# Redesigning a nanobody against adenylosuccinate lyase

The target is adenylosuccinate lyase from Rhodobacterales: MFMRKMAQSTELTHGMAQRLGYDLAEATQRNPEGQAIAFRAAVMRCTQCRQQEDCKQLQACNDRLDQAPDYCRNTWL

The starting nanobody, numbered sequentially: QVQLQESGGGLVQAGGSLRLSCTTSGFTSSIDAISWFRQAPGEEREFVGAILSLLDLTDYADSVKGRFTISRDNAKNTFYLQMNSLKTEDTAVYYCAAFSVSLTLSGRAILDAYWGQGTQVTVSS

Predicted starting complex, target first:
């Protein structure tokens, strides 16, 4: 359970950033250490989300999103 | 080289207590989560509990809530599993695992997992 939770949280956090148009590569190249800390914290917040399956389906059905869903614990938007 | 080393396992009577240690070394970046797992003979590895370093939060399996506590000592690079009110069904090999999340310069996300060798806990009636 927890190992899958960590993996899914990493994937969902990364996938949401992409769908919202956040350029992780550019941000990381500009500030590698700062972006790593921010991303790690975002993944940890995602592990506390109670609606990861809804998030997974939302991402499966949408290549782009204008905003994160209301239940998303991340505020990077 | 990254290593995790469990210690503190042994034989204990039901109702007793035991503290396991997980000492970490060789990590060049922060550990994002430390988790304890256990595996009894013929069973799949079971989640016991975790501590999330950046959020300073703990989470436990329902079967151990109120009896087990995870804590840390940053000065010693050590994480603990305090096990109280032990039951015979707690008999298992206990593993610690460390998880690190990172981004590559190309923006790709990576999750790395590291495992200890395990320590035997046997609870006799």
């Amino acid at each position: 359970m927890f190992m899958r939770k960590m993996a899914q949280s990493t994937e969902l956090t990364h996938g949401m950033a992409q769908r919202l148009g956040y350029d992780l590569a550019e941000a990381t190249q500009r500030n590698p250490e700062g972006q790593a800390i921010a991303f790690r914290a975002a993944v940890m917040r995602c592990t506390q989300c109670r609606q990861q399956e809804d998030c997974k389906q939302l991402q499966a059905c949408n290549d782009r999103l204008d905003q994160a869903p209301d239940y998303c614990r991340n505020t990077w938007l | 080289q990254v290593q995790l080393q469990e210690s503190g396992g042994g034989l204990v009577q039901a109702g007793g207590s035991l503290r396991l240690s997980c000492t970490t070394s060789g990590f060049t970046s922060s550990i994002d989560a430390i988790s304890w797992f256990r595996q009894a003979p013929g069973e799949e590895r079971e989640f016991v509990g975790a501590i999330l370093s950046l959020l300073d939060l703990t989470d436990y399996a329902d079967s151990v809530k109120g009896r087990f506590t995870i804590s840390r000592d940053n000065a010693k690079n050590t994480f603990y599993l305090q096990m109280n009110s032990l039951k015979t069904e707690d008999t298992a090999v206990y593993y610690c695992a460390a998880f690190s999340v990172s981004l590559t310069l190309s923006g790709r996300a990576i999750l790395d997992a590291y495992w200890g060798q395990g320590t035997q806990v046997t609870v006799s009636s």

All structures and binding effects here are computed predictions, not measurements.

## Round 1: Leu54Tyr and Gly107Leu

Q: CDR2's Leu54 touches target Arg40, Ala41 and Met44, and CDR3's Gly107 hydrogen-bonds through its backbone to target His14. Is this variant worth pursuing?

A: No, predicted binding is worse. Leu107 adds target Leu24 and Ala25, but Tyr54 shifts toward target Arg45 and Gln48, perhaps displacing binder Leu55, which loses its contacts.

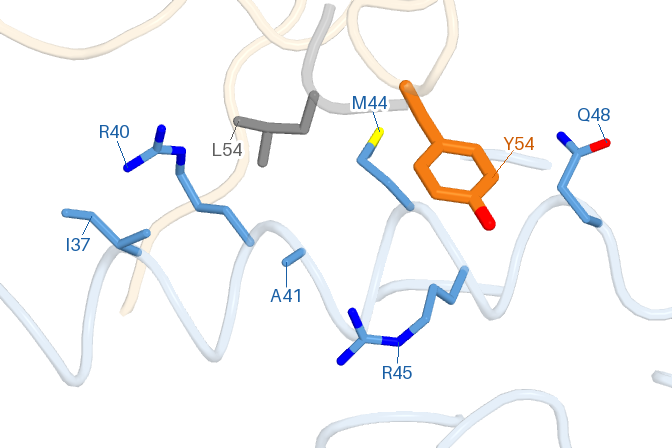
Leu54Tyr (old side chain gray, new orange) near target Arg40, Met44 and Arg45 (blue). These views use one predicted model apiece and draw its polar contacts as dashes; the text counts only contacts that most of the models share.

## Round 2: Ala33Val and Leu52Met

Q: CDR1's Ala33 touches target Met6, and CDR2's Leu52 meets target Phe2, Met44 and Gln48. Do these replacements weaken or strengthen binding?

A: Neither; predicted binding is steady, so the starting design remains the current lead. Val33 adds target Phe2 and Met44 while Met52 keeps only Met44, so gains may offset losses.

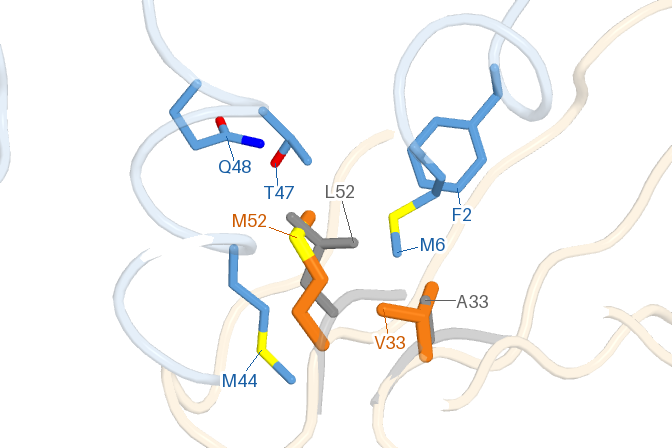
Ala33Val and Leu52Met near target Phe2, Met6 and Met44.

## Round 3: Ala33Val and Leu103Ile

Q: Ala33 touches target Met6, and CDR3's Leu103 rests against target Leu24 and Phe39. Does this pair reduce affinity?

A: No, predicted affinity increases, making this the current lead. Val33 adds target Phe2, Ile103 keeps both partners, and binder Leu105 gains target Thr28 and Pro32. The beta-branched side chains may fit these hydrophobic patches more snugly.

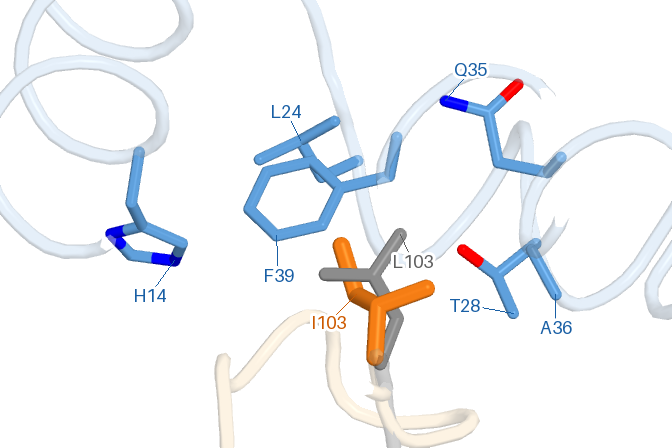
Leu103Ile near target Leu24 and Phe39.

## Round 4: Arg108Gln and Ala109Gln

Q: In CDR3, Arg108 grazes target His14, and Ala109 touches target His14 and Phe39. Two glutamines: good idea or bad?

A: Neither, really. Modelled binding holds steady, and neither is kept. Gln109 adds hydrogen bonds to target Glu11 and His14, which may only repay the cost of shedding water.

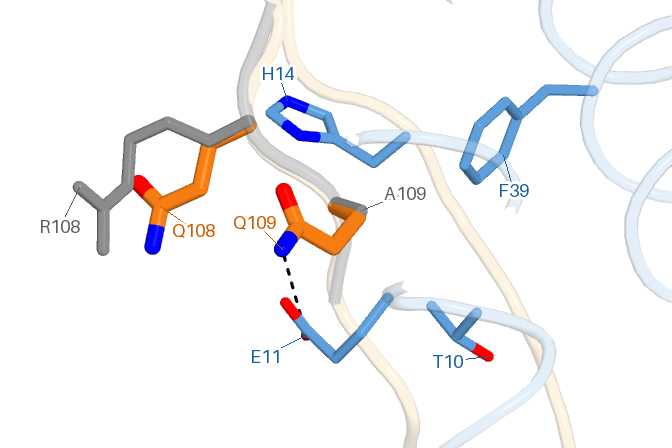
Arg108Gln and Ala109Gln near target Glu11 and His14.

## Round 5: Val101His and Ala109His

Q: CDR3's Val101 contacts target Phe39, Arg40 and Val43, and Ala109 meets target His14 and Phe39. Could you tell me whether histidines improve affinity?

A: No, predicted affinity drops sharply. The binder cannot be placed reliably, so contacts offer no explanation.

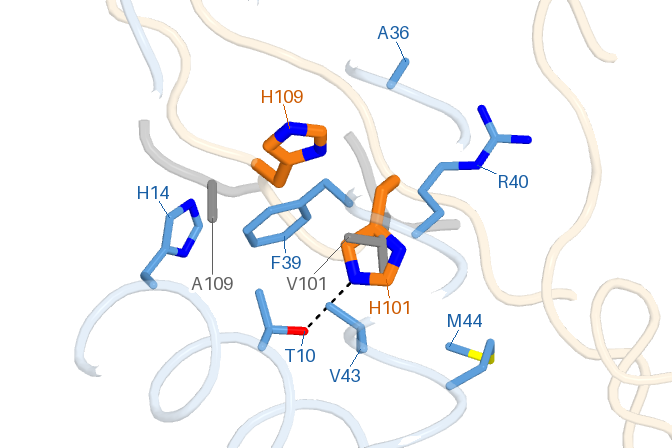
Val101His and Ala109His with target His14, Phe39 and Val43.

## Round 6: Leu52Tyr and Leu54Ile

Q: In the current lead, Leu52 touches target Gln48, and Leu54 covers target Arg40, Ala41 and Met44. Does this pair help, hurt or do nothing?

A: It helps predicted binding, and both are kept. Tyr52 reaches target Thr47, Ile54 retains its partners, and binder Leu55 trades target Arg45 for Gln48. Tyrosine's longer reach may seat CDR2 better, though either replacement could be responsible.

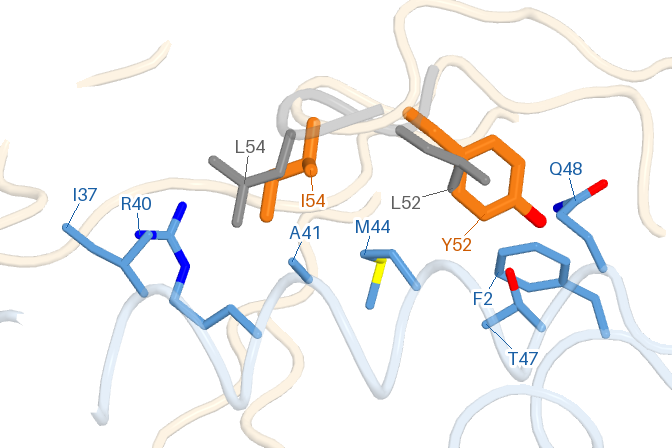
Leu52Tyr and Leu54Ile near target Arg40, Met44 and Thr47.

## Round 7: Phe99Trp and Ala109Pro

Q: CDR3's Phe99 lies against target Phe2, Met3 and Met6, and Ala109 against target His14 and Phe39. Is this variant worth pursuing?

A: Yes, it is predicted to bind better and becomes the current lead. Trp99 keeps the same partners, and Pro109 adds target Thr10. A broader ring may cover more hydrophobic surface, while proline may stiffen the loop.

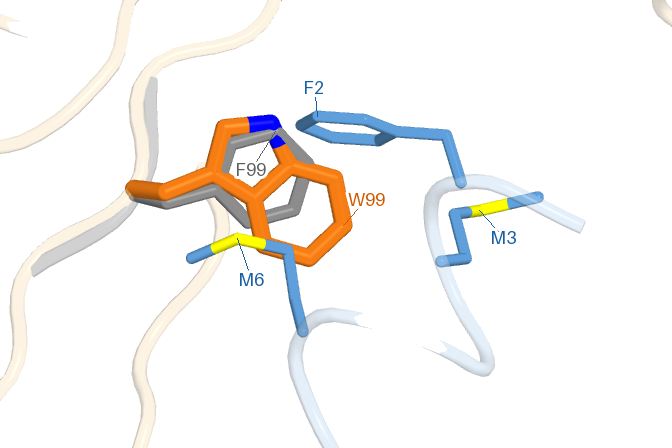
Phe99Trp near target Phe2, Met3 and Met6.

## Round 8: Ser35Phe and Ile103Leu

Q: CDR1's Ser35 touches target Phe2, and Ile103 meets target Leu24 and Phe39. Do these replacements weaken or strengthen binding?

A: They greatly weaken predicted binding. Phe35 meets target Met6 instead, Leu103 trades target Leu24 for Gln35, and binder Val33 and Tyr52 lose contacts. The bulky ring may crowd its neighbors.

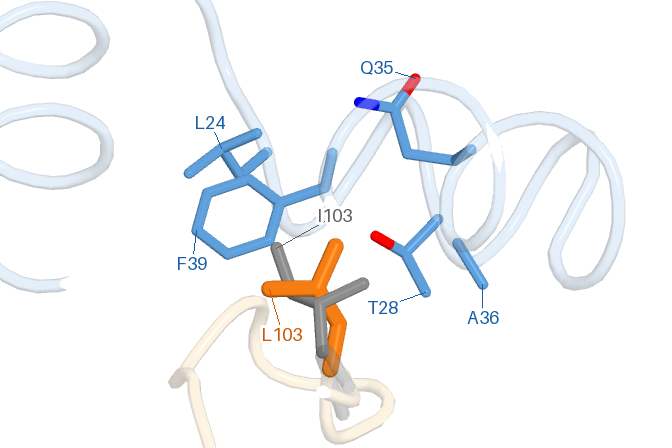
Ile103Leu near target Leu24, Gln35 and Phe39.

## Round 9: Tyr52Leu and Ile103Leu

Q: Tyr52 touches target Thr47, and Ile103 meets target Leu24 and Phe39. Does restoring both leucines reduce affinity?

A: Yes, computed affinity falls steeply. Leu52 moves to target Met44, Leu103 keeps only Phe39, and binder Leu105 loses packing against target Thr28 and Gln29. At least one of the replaced residues apparently helps position its loop.

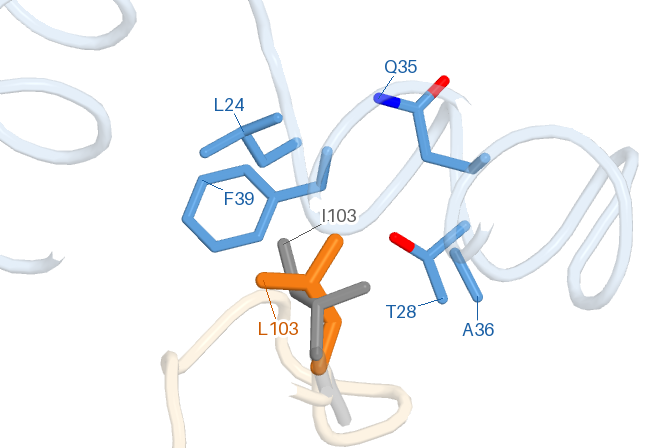
Ile103Leu near target Leu24, Thr28 and Phe39.

## Round 10: Asp32Gln and Leu55His

Q: CDR1's Asp32 touches target Met44 and forms a salt bridge with target Arg40, while CDR2's Leu55 meets target Met44 and Gln48. Is replacing them a good idea or bad?

A: Bad idea; modelled binding drops. Neutral Gln32 keeps the packing without the salt bridge, and His55 finds no lasting contact. Either loss could matter.

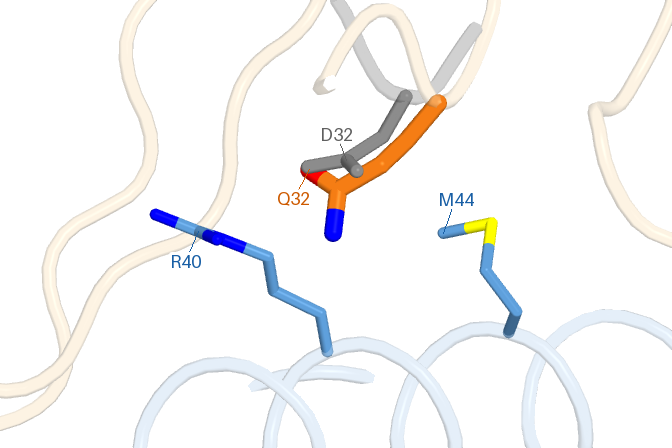
Asp32Gln near target Arg40 and Met44.

## Round 11: Tyr52Asn and Leu105Tyr

Q: Tyr52 touches target Thr47, and CDR3's Leu105 covers target Thr28, Gln29 and Pro32. Would you say these replacements improve affinity?

A: No, predicted affinity drops. Tyr105 preserves those contacts and a backbone hydrogen bond to Gln29, while Asn52 trades Thr47 for target Met44. Asparagine's shorter reach is a plausible cause.

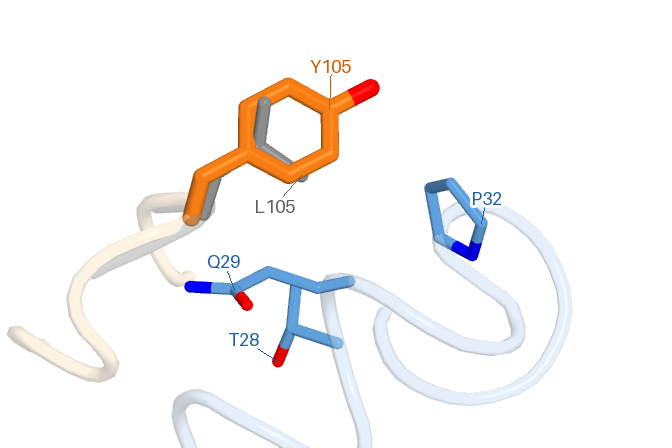
Leu105Tyr near target Thr28, Gln29 and Pro32.

## Round 12: Ser106Ile and Leu111His

Q: In CDR3, Ser106 brushes target Ala25, and Leu111 rests on target Met6 and Ala7. Is this pair helpful, harmful or neutral?

A: Very harmful to predicted binding. Ile106 stays peripheral, His111 trades Met6 for target Thr10, and binder Val33, Tyr52 and Trp99 each lose a contact. Polar histidine probably suits this hydrophobic patch poorly.

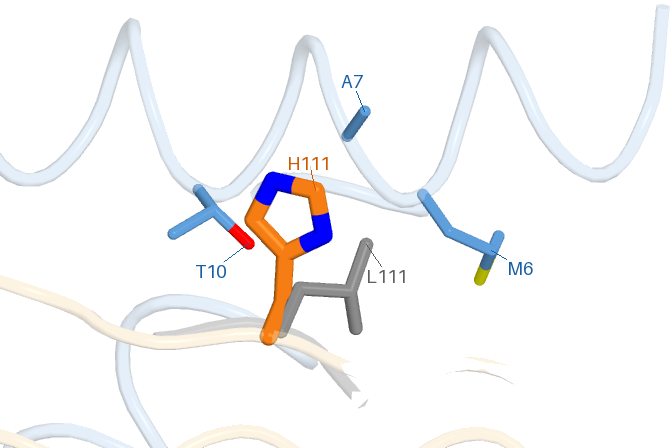
Leu111His near target Met6, Ala7 and Thr10.

## Round 13: Val101Trp and Gly107Phe

Q: Val101 sits against target Phe39, Arg40 and Val43, and Gly107's backbone hydrogen-bonds to target His14. Is this variant worth pursuing?

A: No, it is expected to bind far worse. Trp101 reaches new partners, including target Met6 and Thr10, but leaves Phe39, and Phe107 loses the His14 bond. The large rings may push CDR3 out of place.

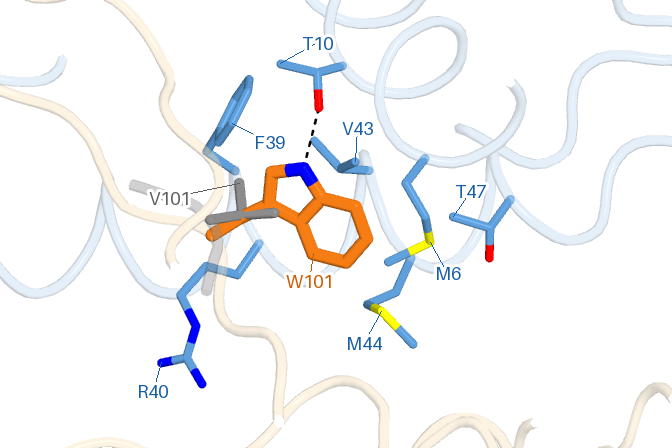
Val101Trp near target Met6, Thr10, Phe39 and Val43.

## Round 14: Tyr52Asn and Pro109Ala

Q: Tyr52 touches target Thr47, and Pro109 meets target Thr10, His14 and Phe39. Do these replacements weaken or strengthen binding?

A: They weaken modelled binding. Asn52 again trades Thr47 for target Met44, and Ala109 loses Thr10. Both smaller residues may leave surface uncovered.

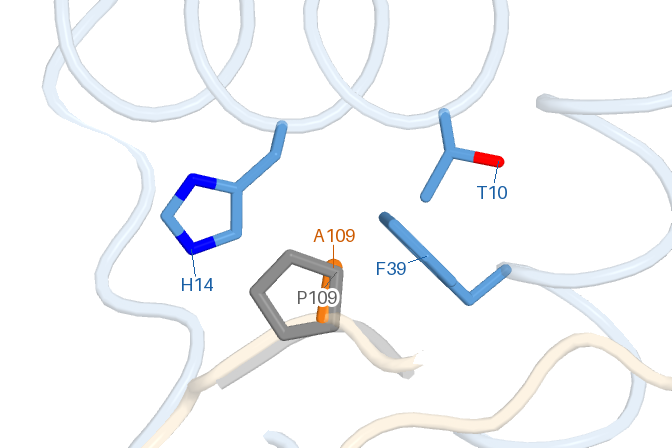
Pro109Ala near target Thr10, His14 and Phe39.

## Round 15: Ser35Ile and Tyr52Glu

Q: Ser35 touches target Phe2, and Tyr52 meets target Thr47. Does this pair reduce affinity?

A: Yes, predicted affinity decreases greatly. Ile35 keeps Phe2, but Glu52 only skims target Met44, and binder Leu55 loses both partners. A charge beside this largely nonpolar surface may unsettle CDR2.

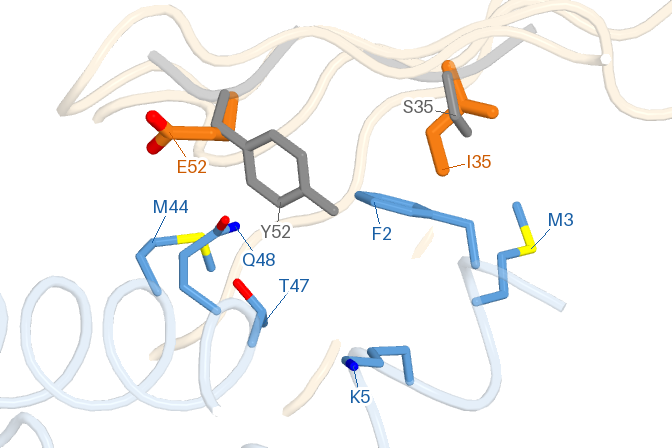
Ser35Ile and Tyr52Glu near target Phe2, Met44 and Thr47.

## Round 16: Tyr52Glu and Trp99Lys

Q: Tyr52 touches target Thr47, and Trp99 covers target Phe2, Met3 and Met6. Two charged residues: good idea or bad?

A: Bad idea; computed binding drops sharply. Glu52 moves onto target Phe2 and Met44, and Lys99 loses Phe2. Burying charges among hydrophobic side chains is probably costly.

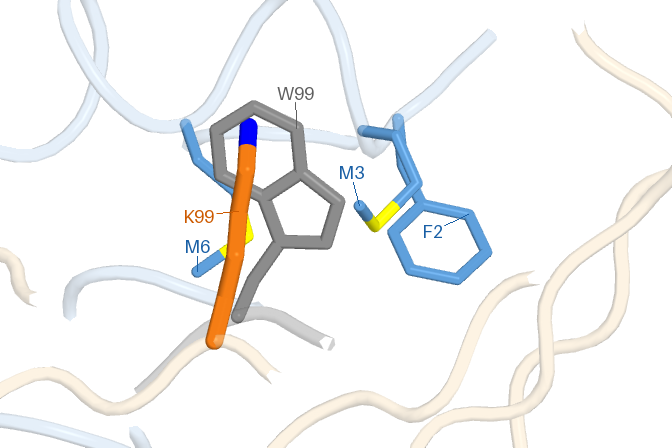
Trp99Lys near target Phe2, Met3 and Met6.

## What this target wants from a binder

The best design, from round 7, carries Ala33Val, Leu52Tyr, Leu54Ile, Phe99Trp, Leu103Ile and Ala109Pro, and is predicted to bind far better than the start: QVQLQESGGGLVQAGGSLRLSCTTSGFTSSIDVISWFRQAPGEEREFVGAIYSILDLTDYADSVKGRFTISRDNAKNTFYLQMNSLKTEDTAVYYCAAWSVSITLSGRPILDAYWGQGTQVTVSS

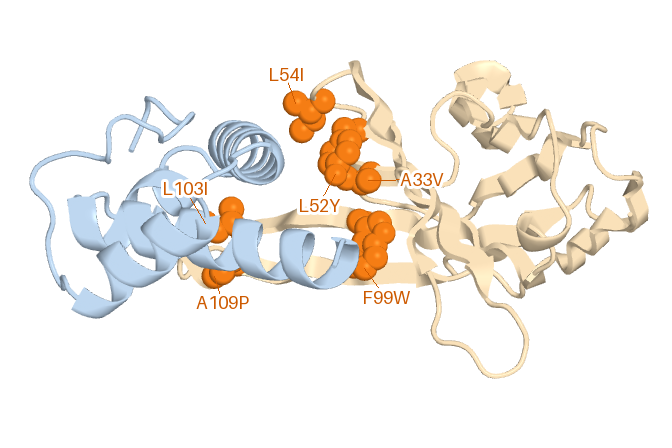
The final complex, with the target pale blue, the binder pale orange and changed side chains as orange spheres.

The predictions favor closely fitted hydrophobic contacts along the target's helices, although paired replacements leave individual contributions uncertain. Binder Val33, aromatic Trp99 and aliphatic Leu111 cover the patch around target Phe2, Met3 and Met6, with small Ser35 alongside. Binder Tyr52 reaches target Thr47, while aliphatic Ile54 and Leu55 meet target Met44. Compact, nonpolar binder residues Val101, Ile103 and Pro109 surround target Phe39.

The favored designs also keep polar anchors: acidic binder Asp32 pairs with target Arg40, and the backbones of binder Leu105 and Gly107 bond to target Gln29 and His14, respectively.

On the binder, the predictions argue against bulk at 35, 101 and 107, charge at 52 and 99, asparagine at 52, and histidine at 55 and 111. Modest changes in hydrophobic shape that preserve those anchors fare best.